# Shaping a nanobody against an archaeal (2Fe-2S)-binding protein

The target is a (2Fe-2S)-binding protein from Archaea.

Target sequence: MAKVYIINDDKWVDVPDGENLGKLDGQSSILFACHEGVCGSCLSHIVEGKENLEEPSDYEKQMLEMMGASEDQRLLCITKIKGGEVKVKQ

Starting nanobody, numbered sequentially rather than by an antibody scheme: EVQLVESGGGLVQPGGSLRLSCAASGRTDGTAIYGWFRQAPGKGRELVASINVLLGIKYYPDSVEGRFTISRDNAKRMVYLQMNSLRAEDTAVYYCAAIRVLGPREPKKYWGQGTQVTVSS

The predicted pose of the binder on its target:
Amino acid sequence: MAKVYIINDDKWVDVPDGENLGKLDGQSSILFACHEGVCGSCLSHIVEGKENLEEPSDYEKQMLEMMGASEDQRLLCITKIKGGEVKVKQ
Amino acid sequence: EVQLVESGGGLVQPGGSLRLSCAASGRTDGTAIYGWFRQAPGKGRELVASINVLLGIKYYPDSVEGRFTISRDNAKRMVYLQMNSLRAEDTAVYYCAAIRVLGPREPKKYWGQGTQVTVSS
Repeated sequence: MAKVYIINDDKWVDVPDGENLGKLDGQSSILFACHEGVCGSCLSHIVEGKENLEEPSDYEKQMLEMMGASEDQRLLCITKIKGGEVKVKQ
Repeated sequence: EVQLVESGGGLVQPGGSLRLSCAASGRTDGTAIYGWFRQAPGKGRELVASINVLLGIKYYPDSVEGRFTISRDNAKRMVYLQMNSLRAEDTAVYYCAAIRVLGPREPKKYWGQGTQVTVSS
């Protein structure tokens, strides 16, 4: 079980290893909408544990660029956690 | 294919305003996001505004926040950039851009040919 710390809510949420972080929808205050990486609602900062996430695909990189995302931001709805712990903030 | 054609560039004094237009034609279904980029001589291309098609979420870098506004008229297939309080450092060629998602996570980026904006006394 991977764990995600939601800084906005001051709580941990368990997710299966290898799971898409879109799974957090409904389990935290982090906003989700499209779940396709196109709307930007789930754009969030990775505060700690970036190495525990799969690298962004070329698709995610292009969308992040057009959204003006900083280097520490990801589109959580299309981000997979390999395992371990990650801390995120929206 | 998507074609993007910018217009509205020109010469303007510091403190002035311009409105850029981008006409989108062709196959625009599946477009996820429109953006405006600029490139000054000898510099890299930088994003100055974007608008997400689905939810209308907008982005501006700090250098233009509060001065530039992106908007879209879906019925006319137009994307606009309202530029207020222009400064000499805003001088650049401005490009309209779009990303169209053709299949599951298959993006294609399209560029216009650009329009020159010159801010000078």

All structures and binding outcomes here are computed predictions, not measurements.

## CDR3 and the target's helical face

Is Arg105Phe, in the binder's CDR3, a neutral change for binding? No, it is predicted to be detrimental. Arg105 rests against target Tyr59 and Ile78. A phenyl ring could plausibly suit those neighbours, but this candidate has no reliable bound structure, so contacts cannot explain the loss. The starting design stays.

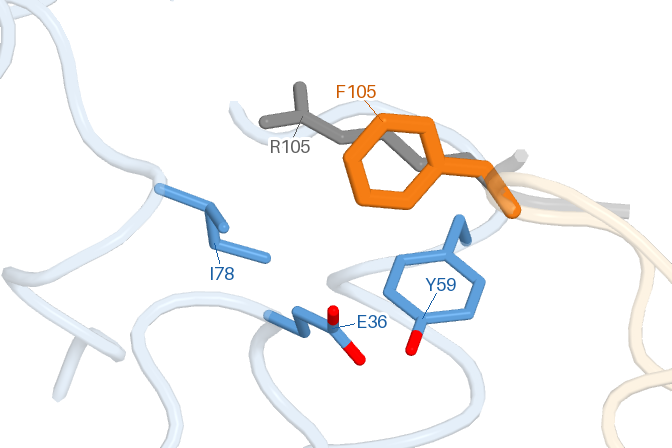
Arg105Phe, with the old side chain in grey, the new one in orange, and target Glu36, Tyr59 and Ile78 in blue. Throughout, dashed lines are the polar contacts of just the one model drawn; the text follows the consensus of the predictions, so the two can differ.

Do Ser50Ile in CDR2 and Pro107His in CDR3 strengthen binding? No, predicted binding gets far weaker. Ser50 hydrogen-bonds to the backbone of target Met66, and Pro107 lies against target Tyr59 and Gln62. The candidate cannot be placed with confidence and is dropped. Isoleucine lacks serine's hydroxyl and histidine is bulkier than proline, so either could be responsible.

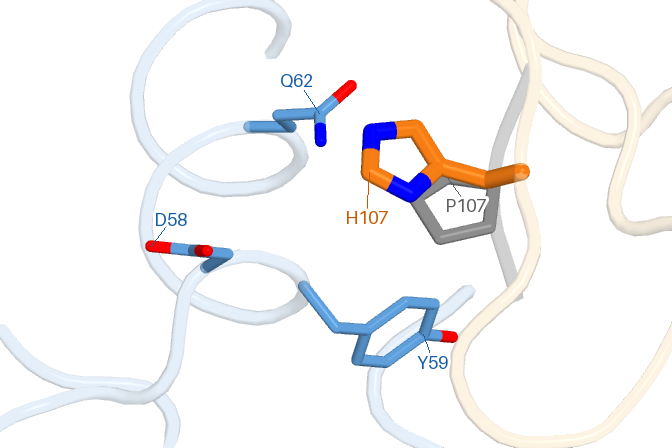
Pro107His, overlaid on the earlier design's pose, beside target Asp58, Tyr59 and Gln62.

Does Ile99Leu in CDR3 favour or disfavour binding? It favours binding in the model. Leucine keeps isoleucine's contacts with target Gln62, Met63 and Met66, while binder Ile33 now reaches Met63 too. Moving the side chain's branch outward may let these hydrophobic surfaces fit more closely. This becomes the best design so far.

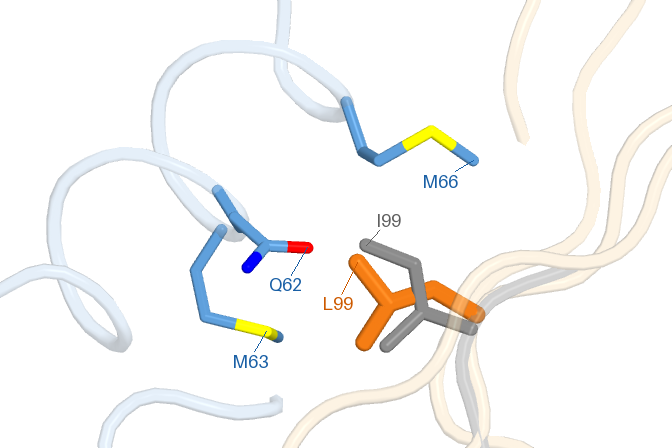
Ile99Leu beside target Gln62, Met63 and Met66.

What is the expected outcome of combining Ile33Trp in CDR1, Asn52Leu and Tyr59Gln in CDR2, and Pro107His? Probably greatly diminished binding. Beforehand, binder Ile33 touches target Met63, Met66 and Met67, and Asn52 hydrogen-bonds to the backbone of target Val38 and Cys39. The binder's Tyr59 covers target Met67 and Gly68, while Pro107 meets the helical face. No dependable pose emerges afterwards, and the loss cannot be assigned to any single mutation. None is kept.

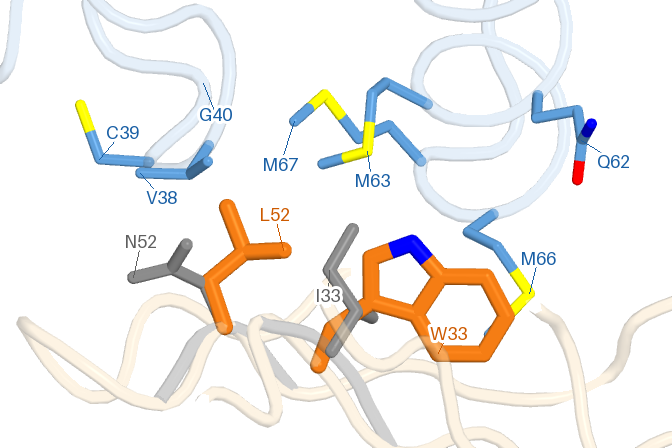
Ile33Trp and Asn52Leu, overlaid on the earlier pose, near target Val38, Cys39, Met63, Met66 and Met67.

## CDR2 beside target Cys39

Is Leu55Met in CDR2 a neutral change? Yes, it is predicted to be about neutral. Methionine touches target Cys39 as leucine does, although binder Ala32 loses contact with target Val38. Either hydrophobic side chain seems adequate, and Leu55 stays.

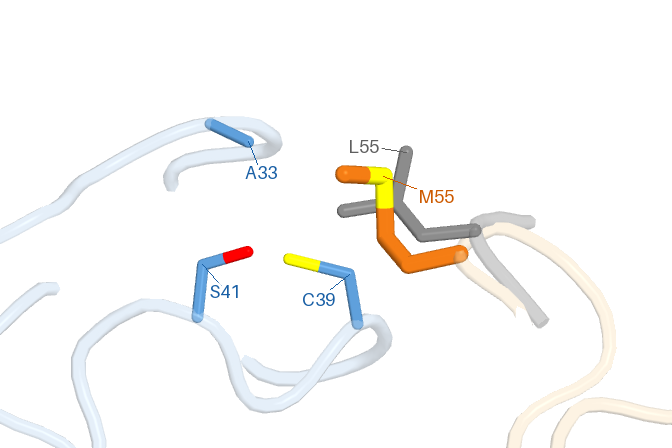
Leu55Met beside target Ala33, Cys39 and Ser41.

Does Leu54Tyr in CDR2 strengthen binding? No, modelled binding stays about the same. Tyrosine keeps leucine's contact with target Cys39 and extends to Cys34, but the extra reach brings no clear benefit. Leu54 stays.

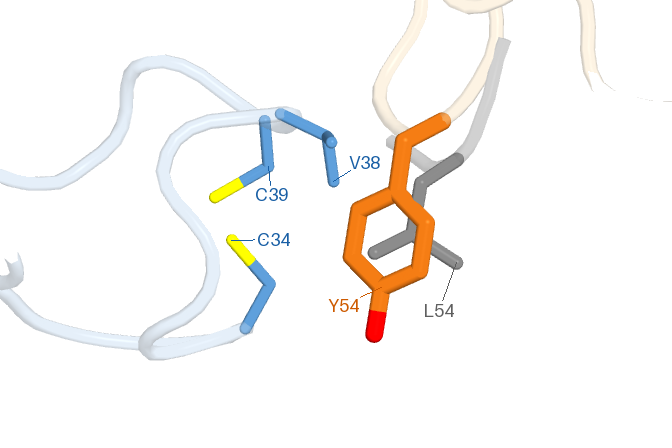
Leu54Tyr beside target Cys34, Val38 and Cys39.

Does pairing Ile57Tyr in CDR2 with Arg105Phe favour or disfavour binding? The pair is predicted to favour it, and both are carried forward. Where Ile57 only grazes target Cys39, Gly40 and Ser41, tyrosine settles against them and hydrogen-bonds to Ser41. Phe105 keeps arginine's contacts with target Tyr59 and Ile78 and adds Glu36. Since Arg105Phe alone fares worse in the starting design, its value may depend on Tyr57 or Leu99.

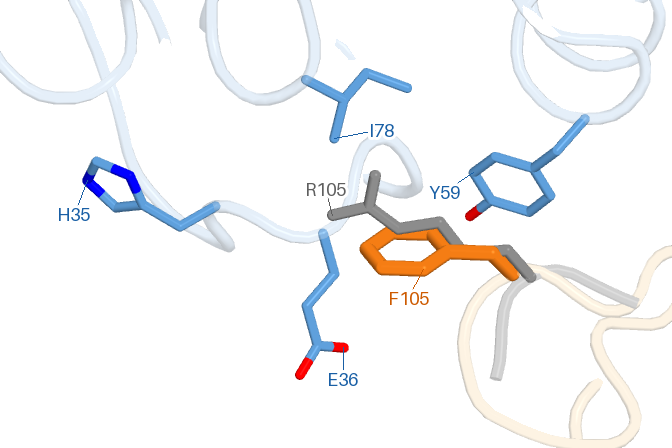
Arg105Phe among target His35, Glu36, Tyr59 and Ile78.

## CDR2 and CDR3 across the target's loops and helical face

What is the expected outcome of Arg100Lys with Pro104Arg, both in CDR3? Probably improved binding. Neither residue at position 100 holds a steady target contact, nor does Pro104, and Arg104 only brushes target Glu36. Attraction between opposite charges or altered loop flexibility may help, but the contacts explain little. Both mutations join the best design so far.

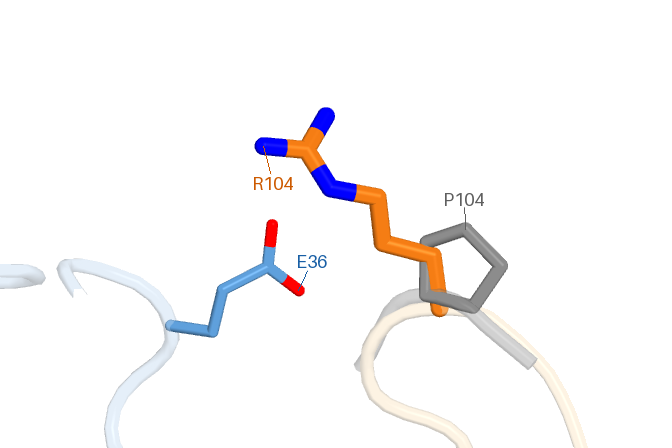
Pro104Arg near target Glu36.

Are the binder mutations Tyr59Leu and Pro107Met neutral together? No, they are predicted to be highly detrimental and are discarded. They replace the aromatic ring on target Met67 and Gly68 and the compact proline on target Tyr59 and Gln62. Lost packing or crowding could be the cause, but the new binding arrangement is too uncertain to tell.

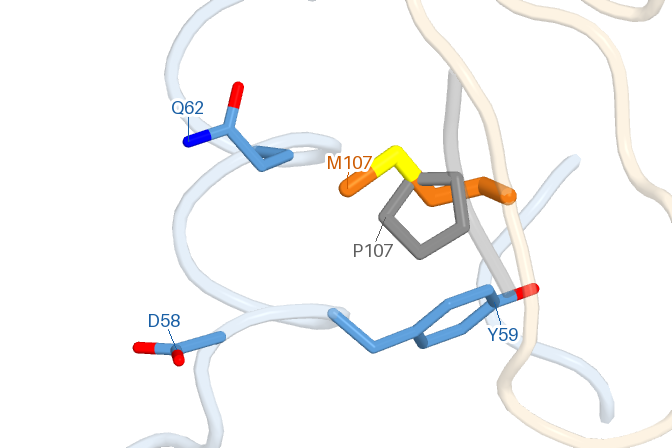
Pro107Met, overlaid on the earlier pose, beside target Asp58, Tyr59 and Gln62.

Do Leu54Ile and Phe105Trp strengthen binding? No, computed binding gets weaker. Ile54 adds target Val38 to the existing Cys39 contact. Trp105 still lies against target Tyr59 and Ile78, and trades packing against Glu36 for hydrogen bonds to its backbone and side chain. These plausible contacts do not explain the decline, and neither mutation is kept.

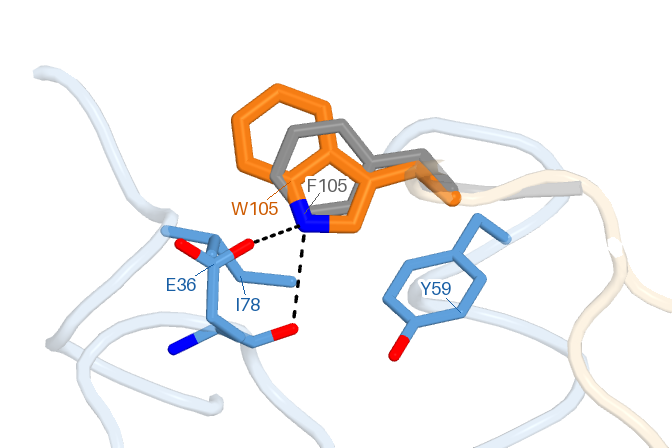
Phe105Trp beside target Glu36, Tyr59 and Ile78.

Does Leu54His with Phe105Ile favour or disfavour binding? It strongly disfavours predicted binding and is set aside. His54 touches target Val38 as well as Cys39, but Ile105 loses phenylalanine's hold on target Glu36, Tyr59 and Ile78. Isoleucine may be too short to span that patch, though histidine could also contribute to the loss.

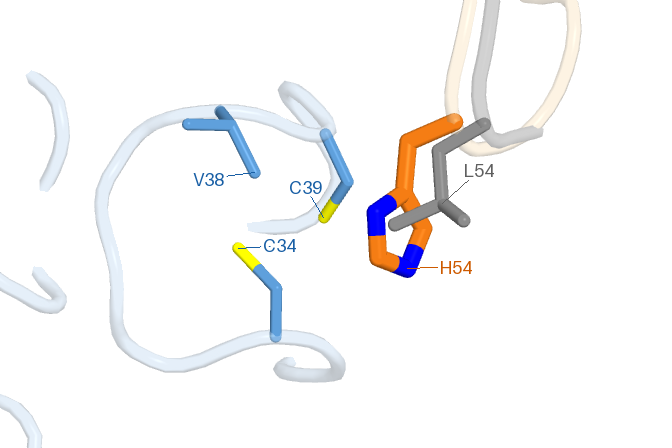
Leu54His beside target Cys34, Val38 and Cys39.

What is the expected outcome of Ser50Pro, Leu54Phe, Tyr57Phe and Tyr59Phe, all in CDR2? Probably much weaker binding. The mutations remove the hydroxyls that let Ser50 and Tyr57 bond to target Met66 and Ser41, and alter side chains lying against target Cys39, Met67 and Gly68. Proline may also distort the binder's backbone. Without a trustworthy pose these remain guesses, and the candidate is dropped.

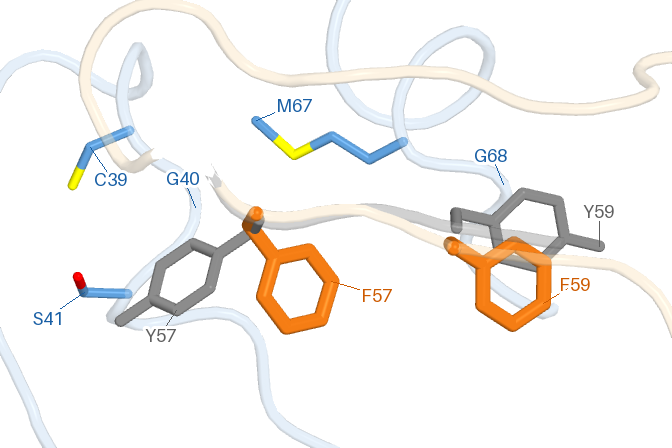
Binder Tyr57Phe and Tyr59Phe, overlaid on the earlier pose, near target Cys39, Gly40, Ser41, Met67 and Gly68.

Is Leu54Glu a neutral change? No, it is severely detrimental in the model. Leucine sits against target Cys39, whereas glutamate only skims Cys34, Val38 and Cys39. As tyrosine is tolerated here, the likely problem is a negative charge beside a largely nonpolar patch. Leu54 stays.

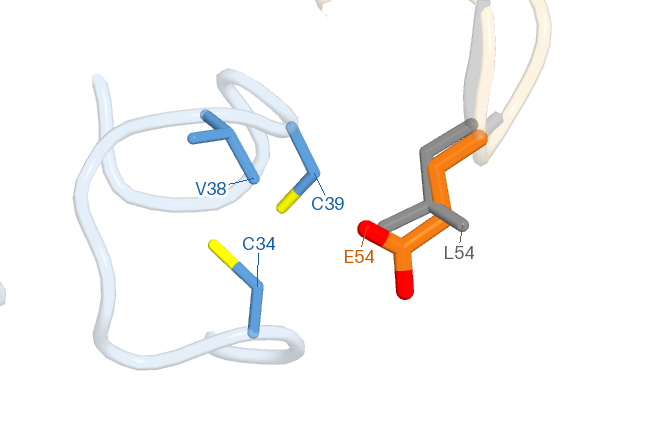
Leu54Glu beside target Cys34, Val38 and Cys39.

## The CDRs around the target's methionines

Do Thr31Val and Ile33Phe in CDR1, together with Tyr57Thr and Pro107Ala, strengthen binding? Yes, they strengthen predicted binding, and all are carried forward. Position 31 makes no steady contact before or after. Phe33 puts a larger hydrophobic surface on the same target residues, Met63, Met66 and Met67. Thr57 gives up tyrosine's contacts with target Cys39, Gly40 and Ser41. Ala107 stays against target Tyr59, and its backbone, freed from proline's ring, hydrogen-bonds to Gln62.

Elsewhere, binder Phe37 gains packing against target Glu65, as does Ser50 against Met66. Binder Asn52 lets go of target Cys39, and Lys109 of Met66. A better fit along the helical face may outweigh these losses, but no mutation can be credited alone.

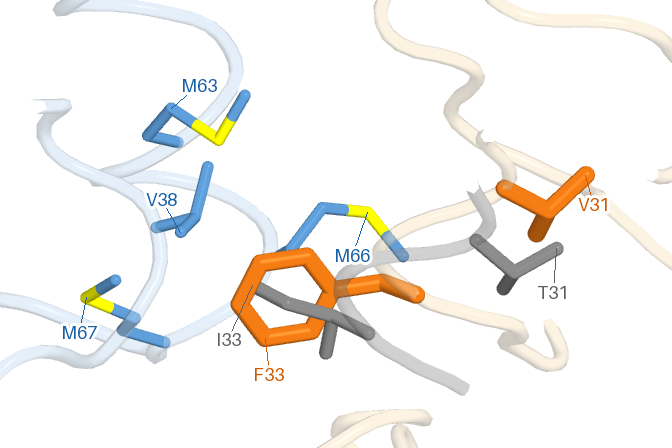
Ile33Phe and Thr31Val with target Val38, Met63, Met66 and Met67.

Do Asn52Arg and Tyr59His in CDR2 favour or disfavour binding? They are predicted to disfavour it. Arg52 keeps the hydrogen bond to target Val38's backbone and adds bonding and packing with Cys39, while binder Leu55 loses its Cys39 contact. His59 meets target Met67 and Gly68 as tyrosine does. Arginine may displace Leu55, or histidine's smaller, more polar ring may suit methionine less well. Neither is kept.

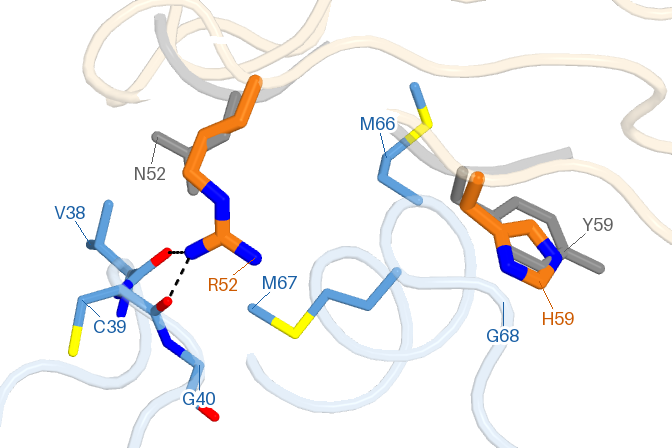
Binder Asn52Arg and Tyr59His near target Val38, Cys39, Met67 and Gly68.

What is the expected outcome of Gly35Ser in CDR1 with Leu99Asp, Val101Ala and Arg104Thr in CDR3? Probably greatly diminished binding. Positions 35 and 101 make only glancing contact before and after. Asp99 hydrogen-bonds to target Gln62 and still touches Met66 but leaves Met63, and Thr104 loses the salt bridge that Arg104 by now forms with target Glu36. The binder shifts, parting its Phe37 and Lys109 from target Glu65 and breaking Ala107's bond to Gln62. Placing a charge among methionines is a plausible cause, though it is not tested alone. The candidate is dropped.

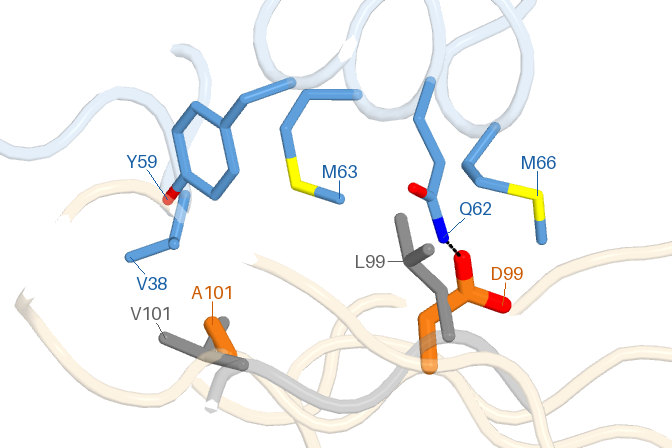
Leu99Asp and Val101Ala near target Val38, Tyr59, Gln62, Met63 and Met66.

## The whole interface

The best design overall is predicted to bind far better than the start. It carries Thr31Val, Ile33Phe, Ile57Thr, Ile99Leu, Arg100Lys, Pro104Arg, Arg105Phe and Pro107Ala.

Final sequence: EVQLVESGGGLVQPGGSLRLSCAASGRTDGVAFYGWFRQAPGKGRELVASINVLLGTKYYPDSVEGRFTISRDNAKRMVYLQMNSLRAEDTAVYYCAALKVLGRFEAKKYWGQGTQVTVSS

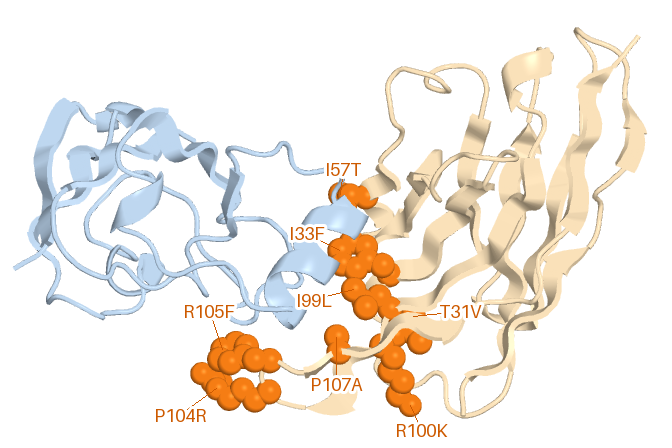
The final complex, with the target in pale blue, the binder in pale orange, and side chains that differ from the start as orange spheres.

The predictions favour hydrophobic cover for target Met63, Met66 and Met67, supplied by binder Phe33, Tyr59 and Leu99 with framework Phe37 and Leu47. Of these, only leucine at 99 shows a benefit in isolation. Target Tyr59 is met by a phenyl ring at binder position 105, whose value depends on context, and a compact residue at 107.

Polar contacts surround this core. Binder Ser50 and Asn52 hydrogen-bond to the target backbone, while positively charged Arg104 and Lys109 pair with target Glu36 and Glu65. Near target Cys39, leucine or tyrosine serves at binder position 54, and leucine or methionine at 55.

The clearest thing to avoid is a negative charge at 54. With less certainty, because the mutations come in groups, the predictions also discourage aspartate at 99, isoleucine or tryptophan at 105, bulky residues at 107, and replacing the binder's Ser50, Asn52 or Tyr59.